The starting design was a nanobody that sat across a helix, a strand and the adjoining loops of its target, a DUF695 domain-containing protein from Nocardioides. All structures and changes in binding described here were predicted, not measured.

Target sequence: MTAKTPYAPVLRTQADVEAAWRHLINPLGWPEPRLWFMFIGRDGVPFPQLGQIEEMPAEIDAEGSENVATMMGQLVGDMGFDRVAFLLCRPGGGSPGASDRRNAAELYAACRAAPVPVEVIHLATDKDFWPMPMDMVSTEVA

Starting nanobody, numbered sequentially along the chain: QVQLVESGGGLVQVGGSLRLSCVVSGSIFTDGIMGWYRQAPGKRREMVADIFGESGPTYAGSVKGRFTISRDNAKKTSYLQMNNVKPEDTGVYYCRLLSYLNYWGQGTQVTVSS

Predicted starting complex, target first:
Amino acid sequence: MTAKTPYAPVLRTQADVEAAWRHLINPLGWPEPRLWFMFIGRDGVPFPQLGQIEEMPAEIDAEGSENVATMMGQLVGDMGFDRVAFLLCRPGGGSPGASDRRNAAELYAACRAAPVPVEVIHLATDKDFWPMPMDMVSTEVA
Amino acid sequence: QVQLVESGGGLVQVGGSLRLSCVVSGSIFTDGIMGWYRQAPGKRREMVADIFGESGPTYAGSVKGRFTISRDNAKKTSYLQMNNVKPEDTGVYYCRLLSYLNYWGQGTQVTVSS
């Protein structure tokens, strides 16, 4: 893909969304936690402008996740998007740990309550990308 | 960390024009919905205009066609151009950035005189 051709894939599956994040977000390496968001149209094509929030807290709280969901709901409605995809970024490596899953769960819960249609949330570490589907992050018997 | 500072308020004649500015300061980059709200004496704070990025503005019905919101991302500044102002436009105008946190400026007074 040359710099002259717009990146406009059709995102149908979790793997498509992950591939989009890998294409759009490089190189990896996070000085602090960050959130990226991407809007996806009814045709499955991502909106070309990404959004980001630098210096996210290490632990996402209910008030912050509610603010994010309110913003997403307003933009999805006002601009006619179908759904939003999130990429949670943090320093370090490894597969999603307890903290990563808790943060994704907060975003899923806030978006369900708004409501806002949300894609599978992904984690980007310093090393790799990982899906965090809702069933992975659901609260279970501890 | 993130601070919003409004400027440009003051006294304006009915039918006149005024431009408000809101500068986002701080070292953190945070995308969000930039908006202008206003509060008249004895009334609730109401949305005037919103914008995300540099496109897709929305307006309250009472200001549509008279006010224009814009944003200069390079200057981290939002503008509210107020044209053909009316007495009901009098109030304190607040800049807002809705992101992970819900940021508000301290407000700038606009007074429309006859």

In the binder's CDR1, Ile28, Phe29 and Asp31 lay along target residues Gly51 to Glu55, with backbone hydrogen bonds to Gln52 and Glu54. Binder Ile33, Phe52 and Leu98 covered a largely hydrophobic surface around target Phe37, Met71 and Leu75, while binder Asp50 hydrogen-bonded to target Gln74. From CDR3, Tyr100 nestled among target Met56, Pro57, Ile60 and their neighbors, hydrogen-bonding to Asp61 and Asn67.

The first step changed binder Phe29 to Leu and Ser99 to Thr, and the modelled interaction got weaker. Phe29 had rested against target Gln52 and Glu54 and hydrogen-bonded to the latter, whereas leucine found no lasting contact. Thr99 brushed the target just as serine had. The aromatic ring may have helped hold CDR1 in place, though its effect was not isolated. The starting design remained the current lead.

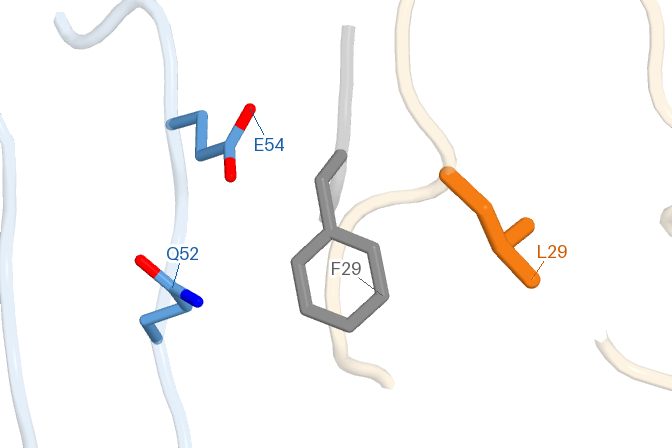
Binder Phe29 to Leu beside target Gln52 and Glu54, with the old side chain gray, the new one orange and target residues blue. Only one of the repeated predictions is pictured each time, with dashes for its possible hydrogen bonds; a bond that most other predictions lack is treated as absent in the text.

Next, binder Ser99 to Ile and Leu101 to Phe brought a large predicted loss. Both original residues had only grazed the target, near Asn67. The variant could not be placed reliably, so its contacts offered no explanation, although the larger side chains may have disturbed the loop around binder Tyr100.

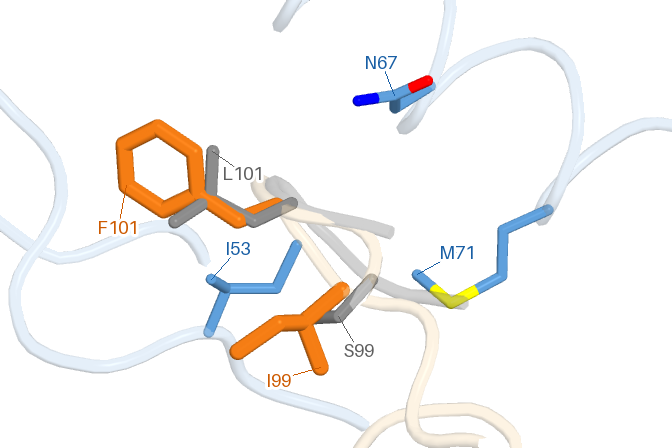
Binder Ser99 to Ile and Leu101 to Phe, with target Ile53, Asn67 and Met71.

Pairing Phe29 to Leu with Asp31 to Ser in the binder was computed to be unfavorable. Leucine again let go of the target. Ser31 still lay against target Phe37 and Gly51 and hydrogen-bonded to Gln52, but the backbone-to-backbone bond was gone. Binder Ile28 and Tyr100 also lost some packing, suggesting that the loosening spread beyond the replaced residues.

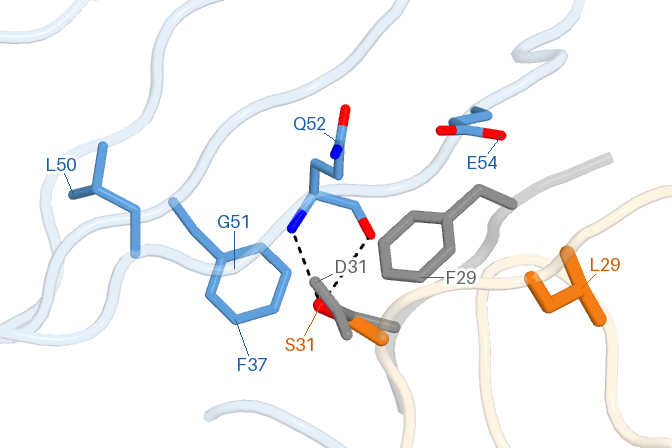
Binder Asp31 to Ser and Phe29 to Leu, with target Phe37, Gly51, Gln52 and Glu54.

In the binder's CDR2, Gly53 to Lys and Ser55 to Thr gave a predicted gain. Neither position had engaged the target consistently. Now Lys53 lay against target Gln49 and hydrogen-bonded to the backbone of Leu50, while Thr55 met target Phe47. Lysine's reach and threonine's extra methyl group plausibly extended the interface onto these target loops. Both replacements were carried forward.

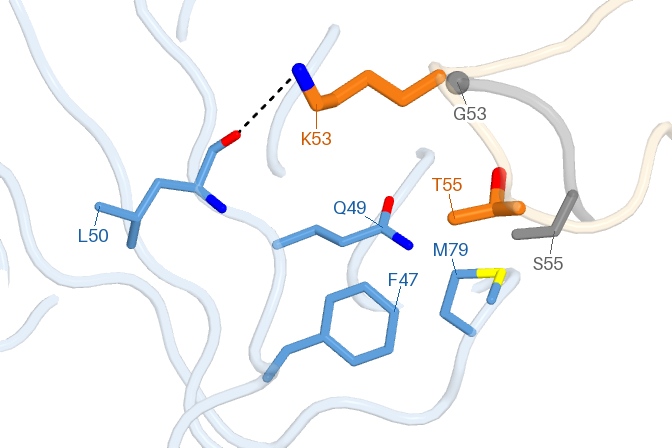
Binder Ser55 to Thr and Gly53 to Lys, with target Phe47, Gln49, Leu50 and Met79.

On this new lead, Phe52 to Val and Thr55 to Ser made predicted affinity much lower. The binder's phenylalanine had spanned target Phe37, Phe39 and Leu75, but valine reached only Leu75, which binder Ile33 no longer contacted. Ser55 shifted from target Phe47 to Asp78 and Met79. The shorter side chains probably left this hydrophobic patch poorly covered, and neither was kept.

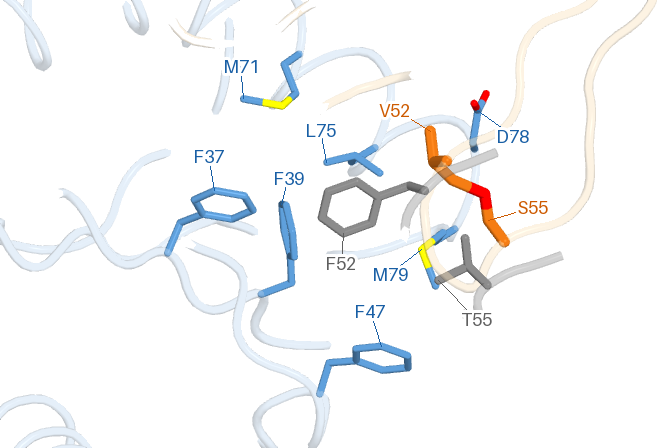
Binder Phe52 to Val and Thr55 to Ser, with target Phe37, Phe39, Phe47 and Leu75.

With binder Asp31 to Asn and Glu54 to Tyr, predicted affinity was essentially unchanged. The tyrosine spread over target Gln49, Leu50 and Gly51, and binder Thr58 gained a hydrogen bond to target Asp78. However, Asn31 lacked the old bonds to target Gln52, and binder Ile28 and Phe29 lost contacts too. Gains in CDR2 appeared to offset losses in CDR1, and the current lead stood.

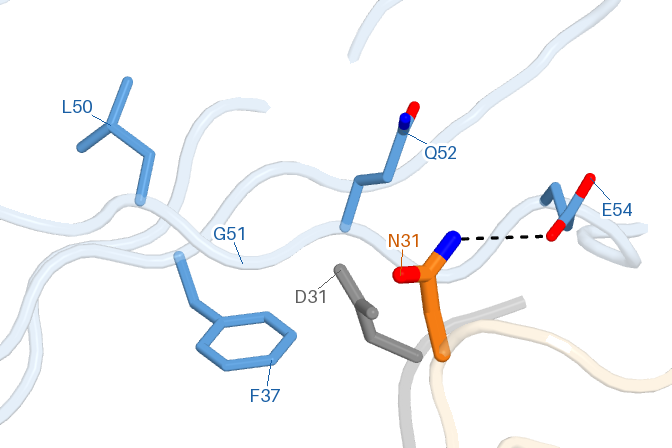
Binder Asp31 to Asn, with target Phe37, Gly51, Gln52 and Glu54.

The following step combined binder Asp31 to Ser with Ile33 to Leu, and the predicted effect was positive. Ser31 gave up the hydrogen bonds to target Gln52, and Leu33 kept target Met71 and Gln74 but not Leu75. The new contacts arose elsewhere: binder Tyr37, in the framework, hydrogen-bonded to target Gln74, binder Phe52 reached target Met71, and binder Glu54 met target Gln49. The nanobody seemed to have traded much of its hold on the strand for a better seat on the helix. This variant became the current lead.

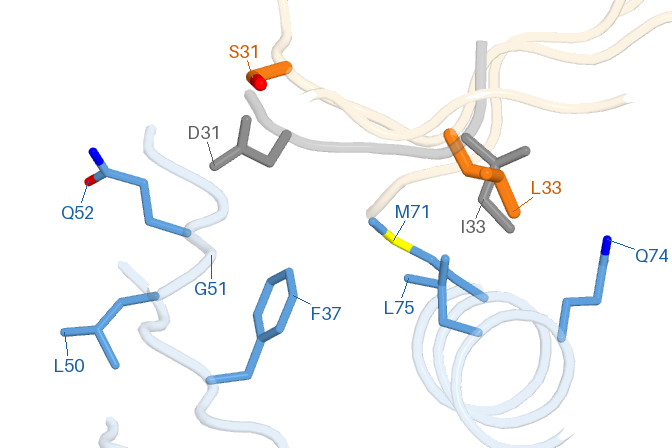
Binder Ile33 to Leu and Asp31 to Ser, with target Gln52, Met71, Gln74 and Leu75.

Three binder replacements followed, Leu33 to Asn, Leu98 to Phe and Leu101 to Ile, and the modelled interaction got much weaker. Polar Asn33 scarcely reached target Met71. Phe98 kept Met71 but lost target Asn67 and Thr70, while position 101 stayed peripheral. Binder Asn102 gained a hydrogen bond to Asn67, but binder Tyr37 lost its bond to target Gln74. The leucines at 33 and 98 probably fitted the helix better, and the lead was unchanged.

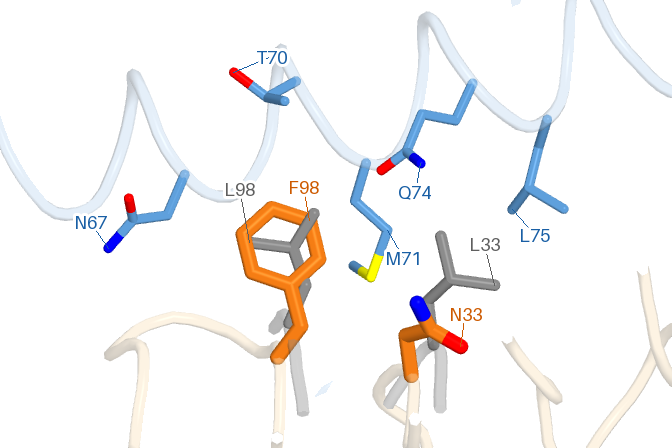
Binder Leu98 to Phe and Leu33 to Asn, with target Asn67, Thr70, Met71 and Gln74.

Binder Ser31 to Thr, Gly32 to Ala and Ser99 to Arg were together computed to be strongly unfavorable. Arg99 formed a salt bridge with target Glu55 and a hydrogen bond to the backbone of target Glu54, and Thr31 leaned on target Gln52. Against this, Ala32 made no stable contact and binder Arg96 lost its hydrogen bond to target Gln74. These contacts did not explain so large a loss, but they showed that a new salt bridge is no guarantee of a predicted gain.

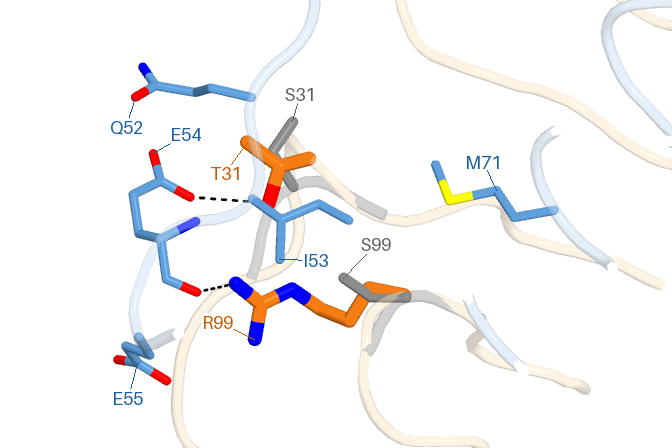
Binder Ser99 to Arg and Ser31 to Thr, with target Gln52, Glu54 and Glu55.

Changing binder Thr55 to Asp and Leu98 to Gln produced a large predicted loss. Thr55 had by now settled among target Phe47, Met79 and Phe81, and aspartate left that cluster to hydrogen-bond with target Gln49. Gln98 kept only Met71 of its partners on the target helix. Despite some new packing by binder Ser31 and Phe52, the more polar side chains appeared ill suited to these largely nonpolar sites.

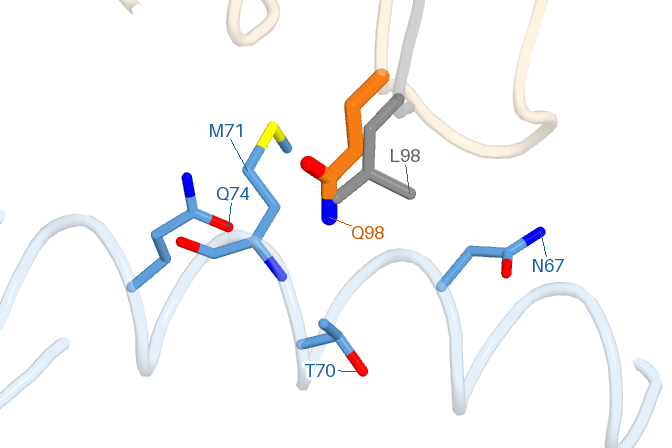
Binder Leu98 to Gln, with target Asn67, Thr70, Met71 and Gln74.

For binder Ser99 to Tyr with Tyr100 to Arg, the predicted effect was strongly negative. The nanobody adopted a different pose, in which Tyr99 had no consistent partner and Arg100 merely skimmed target Gln14 and Ala15. Tyr100 had combined ring packing around target Pro57 with hydrogen bonds to Asp61, so it was probably an anchor, although the bulkier residue at 99 could also have contributed to the move.

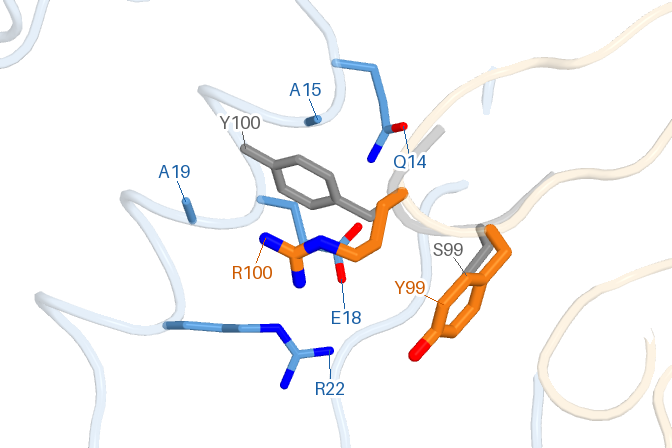
Binder Tyr100 to Arg and Ser99 to Tyr, with the old binder laid onto the new pose near target Gln14, Ala15, Glu18, Ala19 and Arg22.

Binder Phe29 to Leu was then combined with Thr55 to Ser, and predicted affinity was lower. Position 29 now made only glancing contact with either side chain. Ser55 retained target Phe47 and Met79 but lost Phe81, consistent with a role for threonine's methyl group. The hydrogen bond from binder Arg96 to target Gln74 also disappeared, and the current lead was retained.

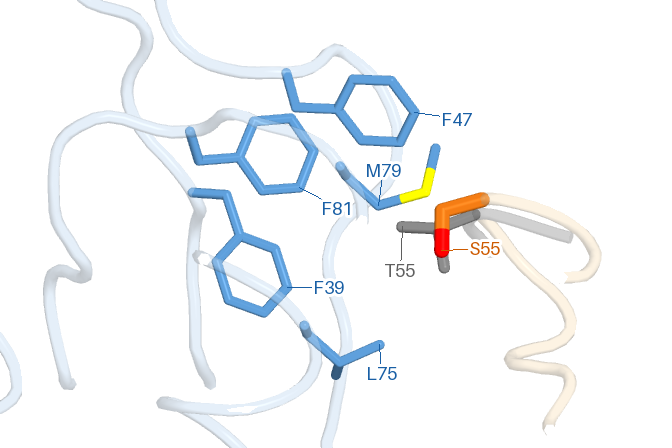
Binder Thr55 to Ser, with target Phe47, Met79 and Phe81.

After binder Leu33 to Pro and Leu98 to Lys, the modelled interaction got far weaker. Both leucines had rested on target Met71, and no dependable pose emerged without them. Proline removes a backbone hydrogen-bond donor and lysine would bring a charge to a nonpolar surface, but either explanation remained conjecture.

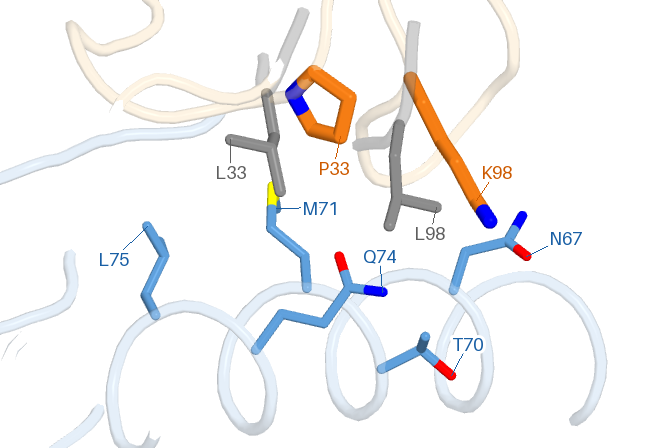
Binder Leu98 to Lys and Leu33 to Pro, with target Asn67, Thr70, Met71 and Gln74.

Binder Thr58 to Glu with Leu98 to Ile gave a predicted loss. The partners stayed the same, target Asp78 for position 58 and target Asn67, Thr70 and Met71 for position 98, so contacts alone did not explain it. Glutamate may have been repelled by Asp78, or isoleucine's branching may have fitted the helix less well.

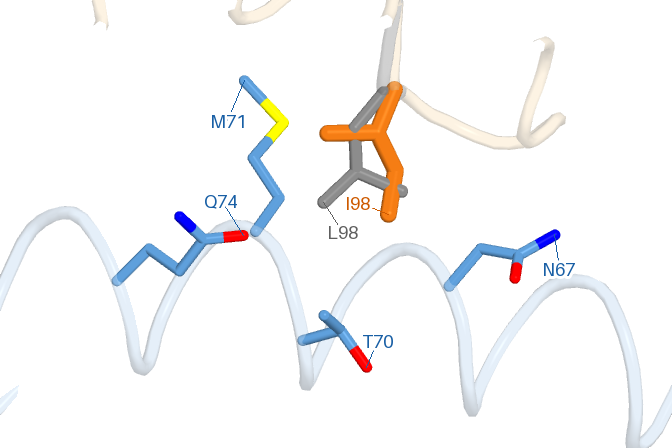
Binder Leu98 to Ile, with target Asn67, Thr70, Met71 and Gln74.

Another step made binder Asp50 to Glu, Phe52 to Tyr and Thr58 to Ser, and predicted affinity was higher. Tyr52 preserved the ring's packing against target Phe37, Gly51, Met71 and Leu75 and added a hydrogen bond to the backbone of Gln52. Glu50 kept the bond to target Gln74 and now also lay against Asp78, despite their like charges, while Ser58 stayed in contact with Asp78. The gain plausibly came from adding interactions while preserving the old ones, though no single replacement could be credited. All three were kept.

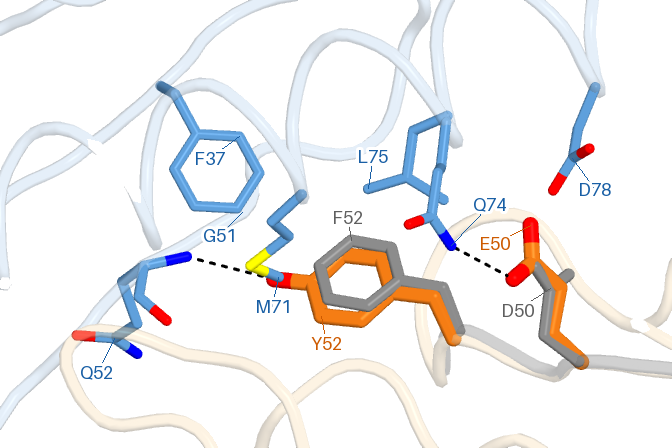
Binder Phe52 to Tyr and Asp50 to Glu, with target Phe37, Gln52, Met71, Gln74 and Asp78.

This variant was the best overall, with a confidently modelled interface and much higher predicted affinity than the start. It carried Asp31 to Ser, Ile33 to Leu, Asp50 to Glu, Phe52 to Tyr, Gly53 to Lys, Ser55 to Thr and Thr58 to Ser.

Final sequence: QVQLVESGGGLVQVGGSLRLSCVVSGSIFTSGLMGWYRQAPGKRREMVAEIYKETGPSYAGSVKGRFTISRDNAKKTSYLQMNNVKPEDTGVYYCRLLSYLNYWGQGTQVTVSS

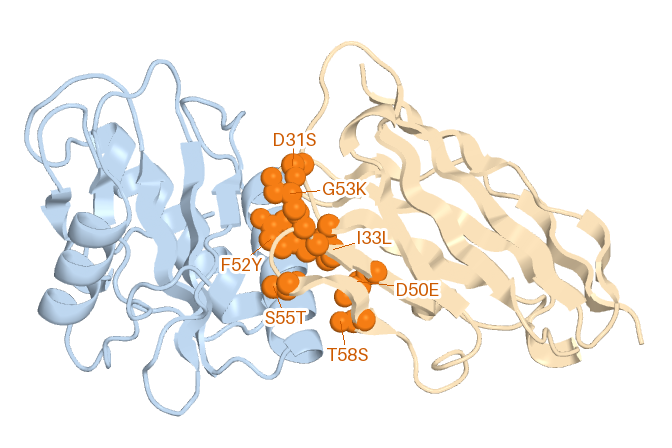
The whole final complex, with the target pale blue, the binder pale orange and side chains that differ from the start as orange spheres.

Against this target, the predictions favored a binder that covered the hydrophobic surface around target Phe37, Met71 and Leu75, using leucines at 33 and 98 and an aromatic ring at 52, where tyrosine could also bond to the target backbone. They favored flanking this core with binder Tyr100 near target Pro57 and Asp61, Thr55 against target Phe47, Met79 and Phe81, and Lys53 reaching toward target Gln49. Polar binder residues Tyr37, Glu50 and Arg96 supplied hydrogen bonds to target Gln74, whereas the original CDR1 bonds to the target strand could be traded away.

Because replacements always came in groups, the warnings for single positions were inferences. The predictions disfavored binders with smaller side chains at 52 or 55, acidic ones at 55 or 58, leucine at 29, asparagine or proline at 33, or arginine at 100, as well as every tested variant that replaced Leu98 or enlarged Ser99.